The target is the alpha/beta hydrolase fold-3 domain-containing protein from Perkinsus olseni.

Target sequence: MGVSPERIAIAGDSAGGDMAVLALVQLRNKKIPLPGCACLLSPWVDLADKVDYFDQTPQQTPRELPGSESVTSSSRRGSSRRRKSSYDQGAYTCVDYLPADLVVDFAQLAIGDISADDPRVSAMYADLRGLPDMLIHAGQAELLLPQIERFAAKFSAQKSDRVELEYREFEDMVHVFQLFSFCCGPDEAPNRSLSDIADFIQRHTQPRVVSDNGNPLS

Starting nanobody, numbered sequentially along the chain: QVQLQESGGGLVMTGGSLRLSCAVSGRTSNIAQMAWFRQAPGKEREFVSGMSSRLGISYSADSVKDRFTISRDKTKNTVYLQMNSLKPEDTAVYYCAANERFIIPPNLLASRFDYWGQGTQVTVSS

Predicted structure:
């Protein structure tokens, strides 16, 4: 290939965001040179967070008027007790196209016998020290927002002083909203997100030693 | 869409304290980072202290981290900078800034911020 590792960016959305972080953790652990940066779009990094997702039954219809019966979730019987207690976080109206029940079901299929909080499957529980510069984008209306915020805070606390975190939430946007960039204007959130990602990659994949004497070129 | 207005500057003796305020108005739902910058005469605008309301994080430049504290009153939509143990080298125009990105780099530059107040003068006399 001939490309220096620091000129490489790794990116992933949703489960791919988790995989991107876990790949970086493996490269670090094996002392293999890391990419220059990572870009995570709506990363699904905490499969154990299914307690919160179990209890957040999405409301896909408008709320009823005040004074009517409560807008109760369509909680599943048997397994939904824990889902109901996390569902109270659902004052947060879910407009995400990714329903909580589906997220929980996919987590169970993906992990098999491995615990959902095992750092080999959930980047949330991995050691994030020594990872490269990182961009994280999330929609403010997406189901995964709480875990994405927790992950960004964890990375902020564990990163070295030389490593940059860039974190941005986009108002009214849903899970992996960048997929809708093809039908949006350049100033709308999907394209603003893609523009930020491009700028971040450009800033963070330049060699730090690019001159004959090892000094960076300006 | 976002307007920032600083207040609370003034003259203070070495060792004294001031609290700066930044009133935030307009469309704030996308704001991820609030920060204070300062510019001394003949110098570039430099980062002082910043915070994320979304992530519950605050941080300050090394030169002030033991003396200055950034905080927020959500009900008043106001950000504060508590400045203690002031020194003459703290003399500067202090600016409130806001950003739609939360950024923690080695060197947080003013060019990374979207919105600015007009500044408030802080003068620390001997």
């Amino acid at each position: 290939m001939g490309v220096s590792p620091e000129r490489i960016a790794i990116a992933g959305d949703s489960a791919g965001g988790d995989m991107a972080v876990l790949a970086l953790v493996q490269l670090r652990n094996k002392k293999i040179p890391l990419p220059g940066c990572a870009c995570l779009l709506s990363p699904w990094v905490d499969l154990a967070d299914k307690v919160d997702y179990f209890d957040q039954t999405p409301q896909q219809t408008p709320r009823e008027l005040p004074g009517s019966e409560s807008v109760t979730s369509s909680s599943r019987r048997g397994s939904s007790r824990r889902r109901k207690s996390s569902y109270d976080q659902g004052a947060y109206t879910c407009v995400d196209y990714l329903p909580a029940d589906l997220v929980v079901d996919f987590a169970q299929l993906a992990i098999g016998d491995i615990s959902a909080d095992d750092p080999r499957v959930s980047a949330m529980y991995a050691d994030l020290r020594g990872l490269p510069d990182m961009l994280i984008h999330a929609g403010q209306a997406e189901l995964l927002l709480p875990q994405i915020e927790r992950f960004a805070a964890k990375f902020s606390a564990q990163k070295s002083d030389r490593v940059e975190l860039e974190y941005r939430e986009f108002e009214d946007m849903v899970h992996v909203f960048q997929l809708f960039s093809f039908c949006c204007g350049p100033d709308e959130a999907p394209n603003r997100s893609l523009s930020d990602i491009a700028d971040f990659i450009q800033r963070h994949t330049q060699p730090r030693v690019v001159s004959d004497n090892g000094n960076p070129l300006s | 869409q976002v307007q920032l207005q600083e207040s609370g500057g003034g003259l203070v003796m070495t060792g004294g304290s001031l609290r700066l305020s930044c009133a935030v108005s307009g469309r704030t739902s996308n704001i991820a980072q609030m920060a204070w910058f300062r510019q001394a005469p003949g110098k570039e605008r430099e980062f002082v202290s910043g915070m994320s309301s979304r992530l519950g994080i605050s941080y300050s430049a090394d030169s002030v981290k033991d003396r200055f504290t950034i905080s927020r009153d959500k009900t008043k939509n106001t950000v504060y900078l508590q400045m203690n143990s002031l020194k003459p080298e703290d003399t500067a125009v202090y600016y409130c800034a806001a950003n739609e990105r939360f950024i923690i780099p080695p060197n947080l530059l003013a060019s990374r911020f979207d919105y600015w107040g007009q500044g408030t003068q802080v003068t620390v006399s001997s």

All structures and binding outcomes here are computed predictions, not measurements.

Round 1: once p.Ala32Gly is introduced, the nanobody is predicted to bind more tightly. Ala32, in CDR1, only grazes the target's Tyr167, and glycine makes no stable contact. Losing the methyl group may let the loop settle more comfortably, but the contacts don't explain the gain. This variant becomes the incumbent, the best design so far and the base for further mutations.

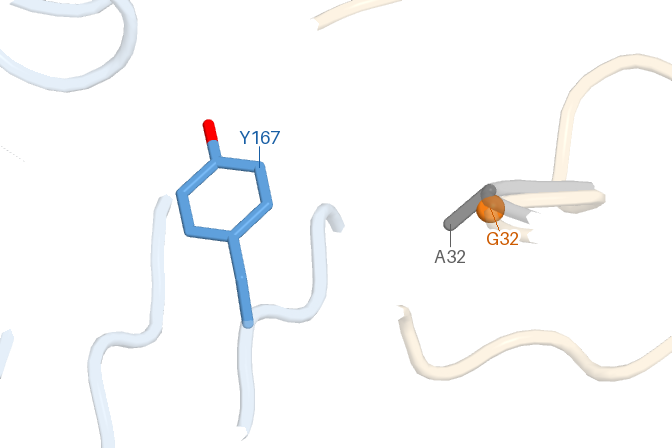
The p.Ala32Gly site beside target Tyr167, with the old side chain gray, the new residue orange and the target blue. Each close-up shows one of several predicted models, with close polar atoms joined by dashes; the discussion ignores those that don't recur across predictions.

Round 2: swap in p.Glu100Asp/p.Phe102His/p.Ile103Asn and the modelled binder ends up far weaker. In the incumbent, these CDR3 residues form a salt bridge to target Arg168, pack and pair backbones with Tyr167, and rest against Glu164, respectively. The variant cannot be placed reliably on the target, so neither its contacts nor the culprit can be identified, and it is dropped.

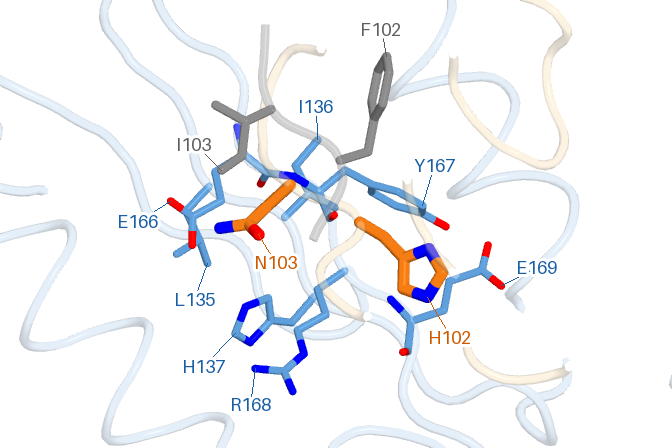
Mutations p.Phe102His/p.Ile103Asn, laid onto the earlier design's pose near target Glu166, Tyr167 and Arg168.

Round 3: with p.Arg54Lys/p.Ile104Gln/p.Ser111Glu, the binder is expected to hold the target more tightly. Lys54 in CDR2 keeps arginine's salt bridge to target Glu169, and position 111 has no lasting contact before or after. Gln104 in CDR3 preserves the packing against target Lys159 and the backbone pairing with Leu165, adds a hydrogen bond to Ser156, and recovers a backbone hydrogen bond to Lys159 seen in the starting design. Its polar amide is a plausible source of the gain, though it is not tested alone. All three mutations carry forward.

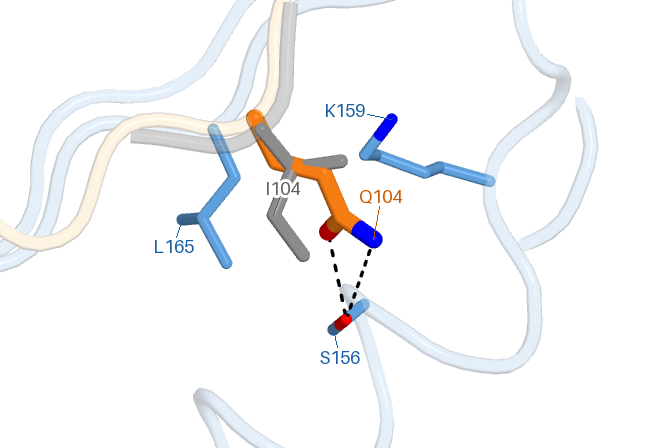
Mutation p.Ile104Gln with target Ser156, Lys159 and Leu165.

Round 4: due to p.Asn30Phe/p.Lys54Tyr, the predicted interaction is undermined. Phe30 in CDR1 cannot make asparagine's hydrogen bond to the backbone of target Glu171. Tyr54 lies along target Tyr167, Arg168 and Glu169 and hydrogen-bonds to the Glu169 backbone, but gives up the salt bridge. Binder Pro105 also loses touch with target Glu164. The added packing apparently does not repay these losses, and the incumbent stays.

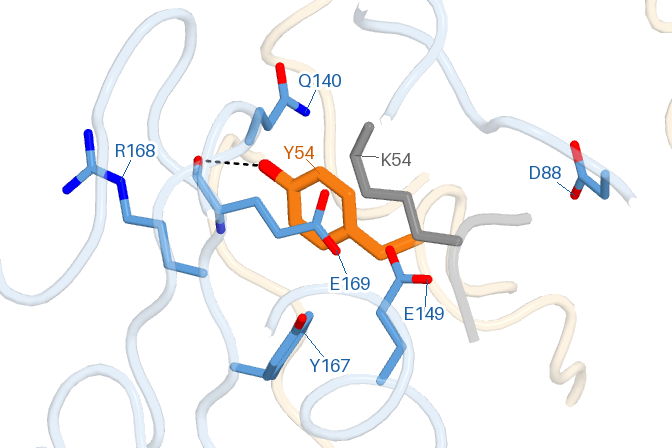
Mutation p.Lys54Tyr with target Tyr167, Arg168 and Glu169.

Round 5: under p.Arg101Leu/p.Phe102Met, computed binding is severely impaired. Arg101 in CDR3 normally forms salt bridges with target Glu166 and Asp196, while Phe102 sits against Leu165 and Tyr167. Their replacements merely brush this target strand, and the backbone pairing with Tyr167 disappears. Binder Asn30, Gln104 and Pro105 lose contacts too, suggesting a disturbance across the interface. Neither mutation is kept.

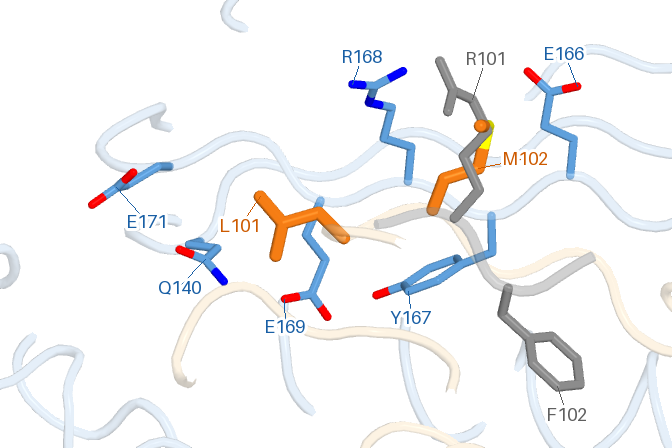
Mutations p.Arg101Leu/p.Phe102Met near target Glu166, Tyr167 and Arg168, with the old binder laid onto the new pose.

Round 6: once p.Pro105Ser/p.Leu109Lys is introduced, the design becomes a tighter binder in the prediction. Ser105 in CDR3 rests against target Glu164 as proline did, and adds a hydrogen bond to it, which proline cannot donate. Position 109 has no persistent contact either way, and binder Gln104 loses its backbone bond to target Lys159. Serine is the likelier contributor, although lysine could help indirectly. Both join the incumbent.

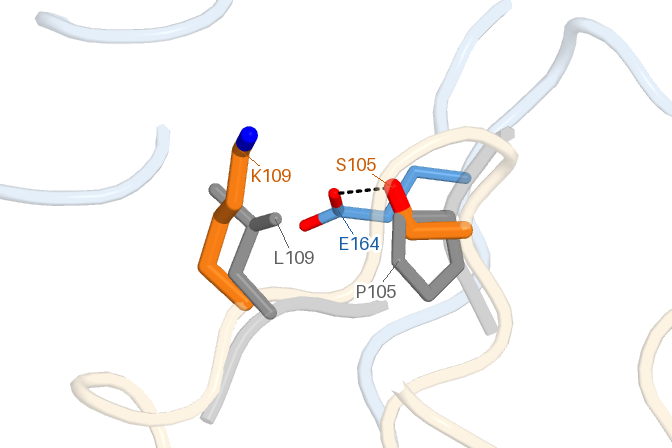
Mutations p.Pro105Ser/p.Leu109Lys with target Glu164.

Round 7: swap in p.Asn30Asp/p.Arg101Tyr/p.Phe102Leu and predicted binding ends up weaker. Asp30 trades a hydrogen bond for a negative charge beside target Glu171. Tyr101 still lies against target Glu166 and Arg168 but forms no salt bridges, and Leu102 holds Tyr167 while losing Leu165. Binder Ser29 also loses its hydrogen bonds, and Ile103 its packing. Poorer charge matching and reduced packing may both contribute, and the incumbent stands.

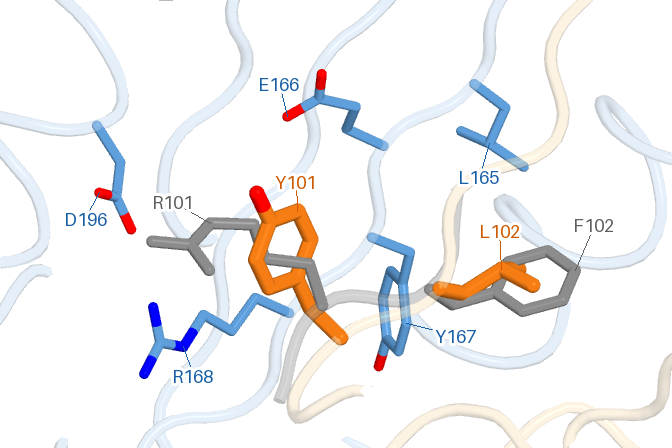
Mutations p.Arg101Tyr/p.Phe102Leu with target Leu165 through Arg168 and Asp196.

Round 8: with p.Leu55Ile/p.Pro106Ala, the modelled binder appears to bind about as tightly as the incumbent. Ile55 in CDR2 covers the same target residues as leucine (Glu149, Ala152 and Tyr167), as suits a hydrophobic side chain of equal size. In CDR3, Ala106 gives up proline's contact with target Arg162 and just skims Asp161. That contact may matter little, unless the two mutations offset each other. Neither is adopted.

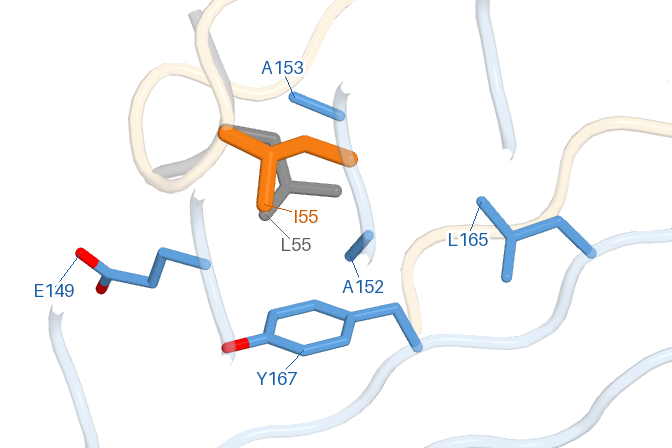
Mutation p.Leu55Ile with target Glu149, Ala152 and Tyr167.

Round 9: due to p.Leu55Gln/p.Arg101Asp/p.Ser105Ala, the computed interaction is badly undermined. No dependable binding arrangement emerges, so any explanation rests on the old contacts. Asp101 would face the like charges of target Glu166 and Asp196, Gln55 would bring a polar group to Ala152 and Tyr167, and Ala105 has no hydroxyl to offer Glu164. The set is discarded.

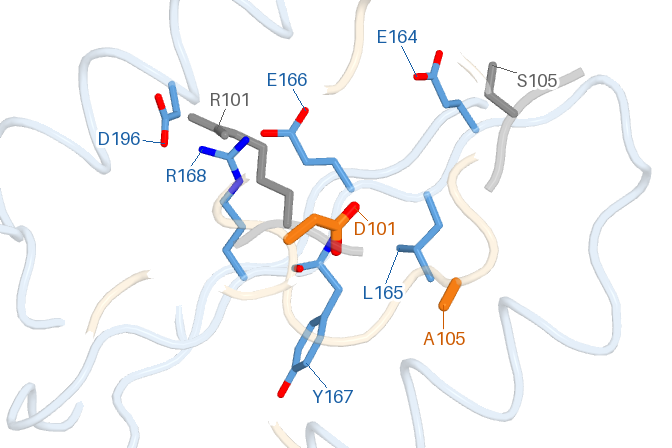
Mutations p.Arg101Asp/p.Ser105Ala with target Glu164, Glu166 and Asp196.

Round 10: under p.Ser29Arg, predicted binding is essentially preserved. This CDR1 position keeps its backbone hydrogen bond to target Gln140 and exchanges serine's hydrogen bond to Glu171 for packing and a salt bridge. Meanwhile, binder Asn30 loses its bond to the Glu171 backbone. Gain and loss may simply cancel, and Ser29 remains.

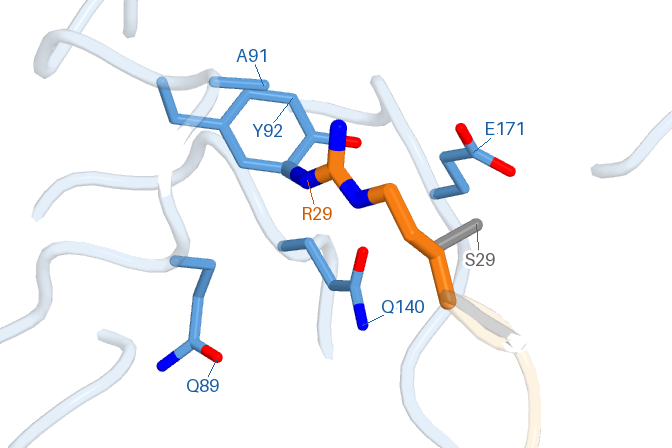
Mutation p.Ser29Arg with target Gln140 and Glu171.

Round 11: once p.Leu55Trp/p.Ser105Asn is introduced, the nanobody is expected to become a weaker binder. Trp55 keeps target Ala152 and Tyr167 but shifts from Glu149 to Ala153, while Asn105 reproduces serine's contacts with Glu164. Binder Lys54 even gains a salt bridge to target Glu149, and Gln104 gains packing against Ser156. The contacts don't account for the decline, though tryptophan may be too bulky here. The incumbent is unchanged.

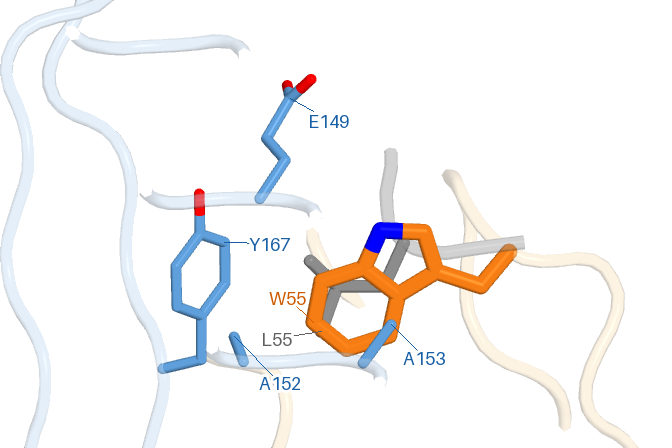
Mutation p.Leu55Trp with target Glu149, Ala152, Ala153 and Tyr167.

Round 12: swap in p.Phe102Arg and the binder ends up far weaker in the model. Arg102 retains the backbone pairing and packing with target Tyr167 but loses Leu165. Binder Ser29, Asn30 and Leu55 also lose contacts, although Lys54 picks up a salt bridge to target Glu149. This mutation isolates position 102, and it suggests that the site wants a hydrophobic side chain as well as a paired backbone. Phe102 stays.

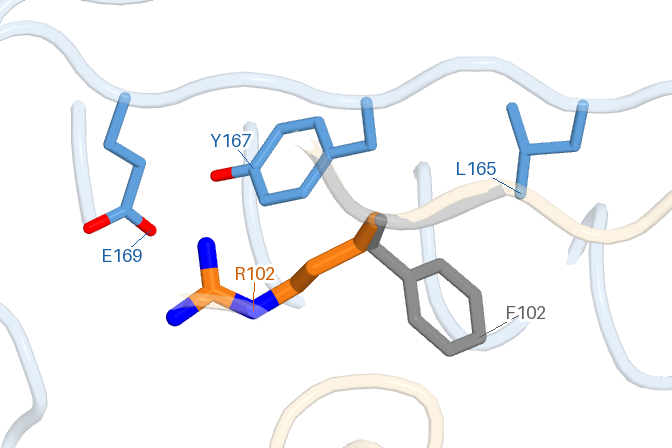
Mutation p.Phe102Arg with target Leu165, Tyr167 and Glu169.

Round 13: with p.Phe102His/p.Ile103Thr, the binder is predicted to bind much less tightly. His102 keeps the backbone bond to target Tyr167, but its smaller, more polar ring no longer packs against that residue or Leu165. Thr103 touches target Glu164 as isoleucine did, while binder Arg112 loses its salt bridge there. Lost packing at 102 is a likely cause, though threonine may share the blame. Both are rejected.

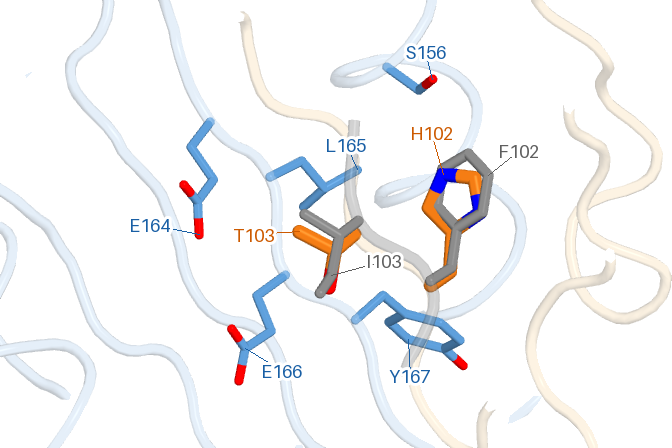
Mutations p.Phe102His/p.Ile103Thr with target Glu164, Leu165 and Tyr167.

Round 14: due to p.Lys54Leu/p.Glu100Asp/p.Phe102Asn, the modelled interaction is greatly undermined. Leu54 contacts target Tyr167 and Glu169 without lysine's salt bridge, whereas Asp100 still pairs with Arg168. Asn102 adds a hydrogen bond to the Tyr167 backbone but loses Leu165, and binder Ser29 and Asn30 lose their hydrogen bonds. The extra polar bond seems poor compensation, and the incumbent holds.

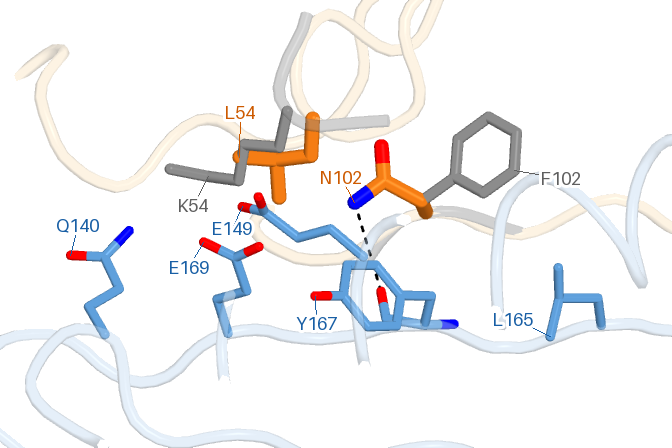
Mutations p.Lys54Leu/p.Phe102Asn with target Leu165, Tyr167 and Glu169.

The best design overall comes from round 6. It carries p.Ala32Gly/p.Arg54Lys/p.Ile104Gln/p.Pro105Ser/p.Leu109Lys/p.Ser111Glu and is predicted to bind far better than the start, with a confidently modelled interface.

Final sequence: QVQLQESGGGLVMTGGSLRLSCAVSGRTSNIGQMAWFRQAPGKEREFVSGMSSKLGISYSADSVKDRFTISRDKTKNTVYLQMNSLKPEDTAVYYCAANERFIQSPNLKAERFDYWGQGTQVTVSS

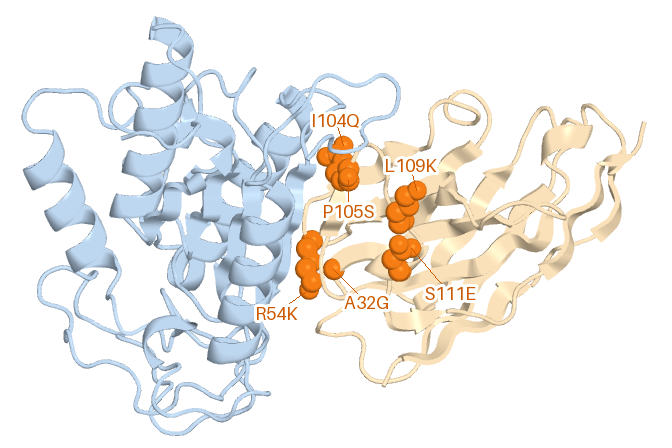
The whole final complex, with the target pale blue, the binder pale orange and the side chains that differ from the start as orange spheres.

The predictions favor a binder whose CDR3 runs along the target strand from Glu164 to Glu169, pairing backbones through positions 102 and 104. Phenylalanine at 102 is the clearest preference, since it covers both target Leu165 and Tyr167, and every variant replacing it fares worse. Around it, the favored design matches charges: binder Arg101 with target Glu166 and Asp196, Glu100 with Arg168, Lys54 with Glu169, Arg112 with Glu164 and Glu166, and Arg27 with Glu171. None of those binder residues is tested alone.

With the same caution about combined mutations, the predictions favor hydrogen-bonding side chains at binder positions 104 and 105, facing target Ser156 and Glu164, and a medium-sized aliphatic residue at 55. In CDR1 they favor glycine at 32 and intact hydrogen bonds from 29 and 30. They argue against polar or charged residues at 102 and, more tentatively, against removing the positive charge at 54 or 101, placing an acid at 30, or putting tryptophan at 55.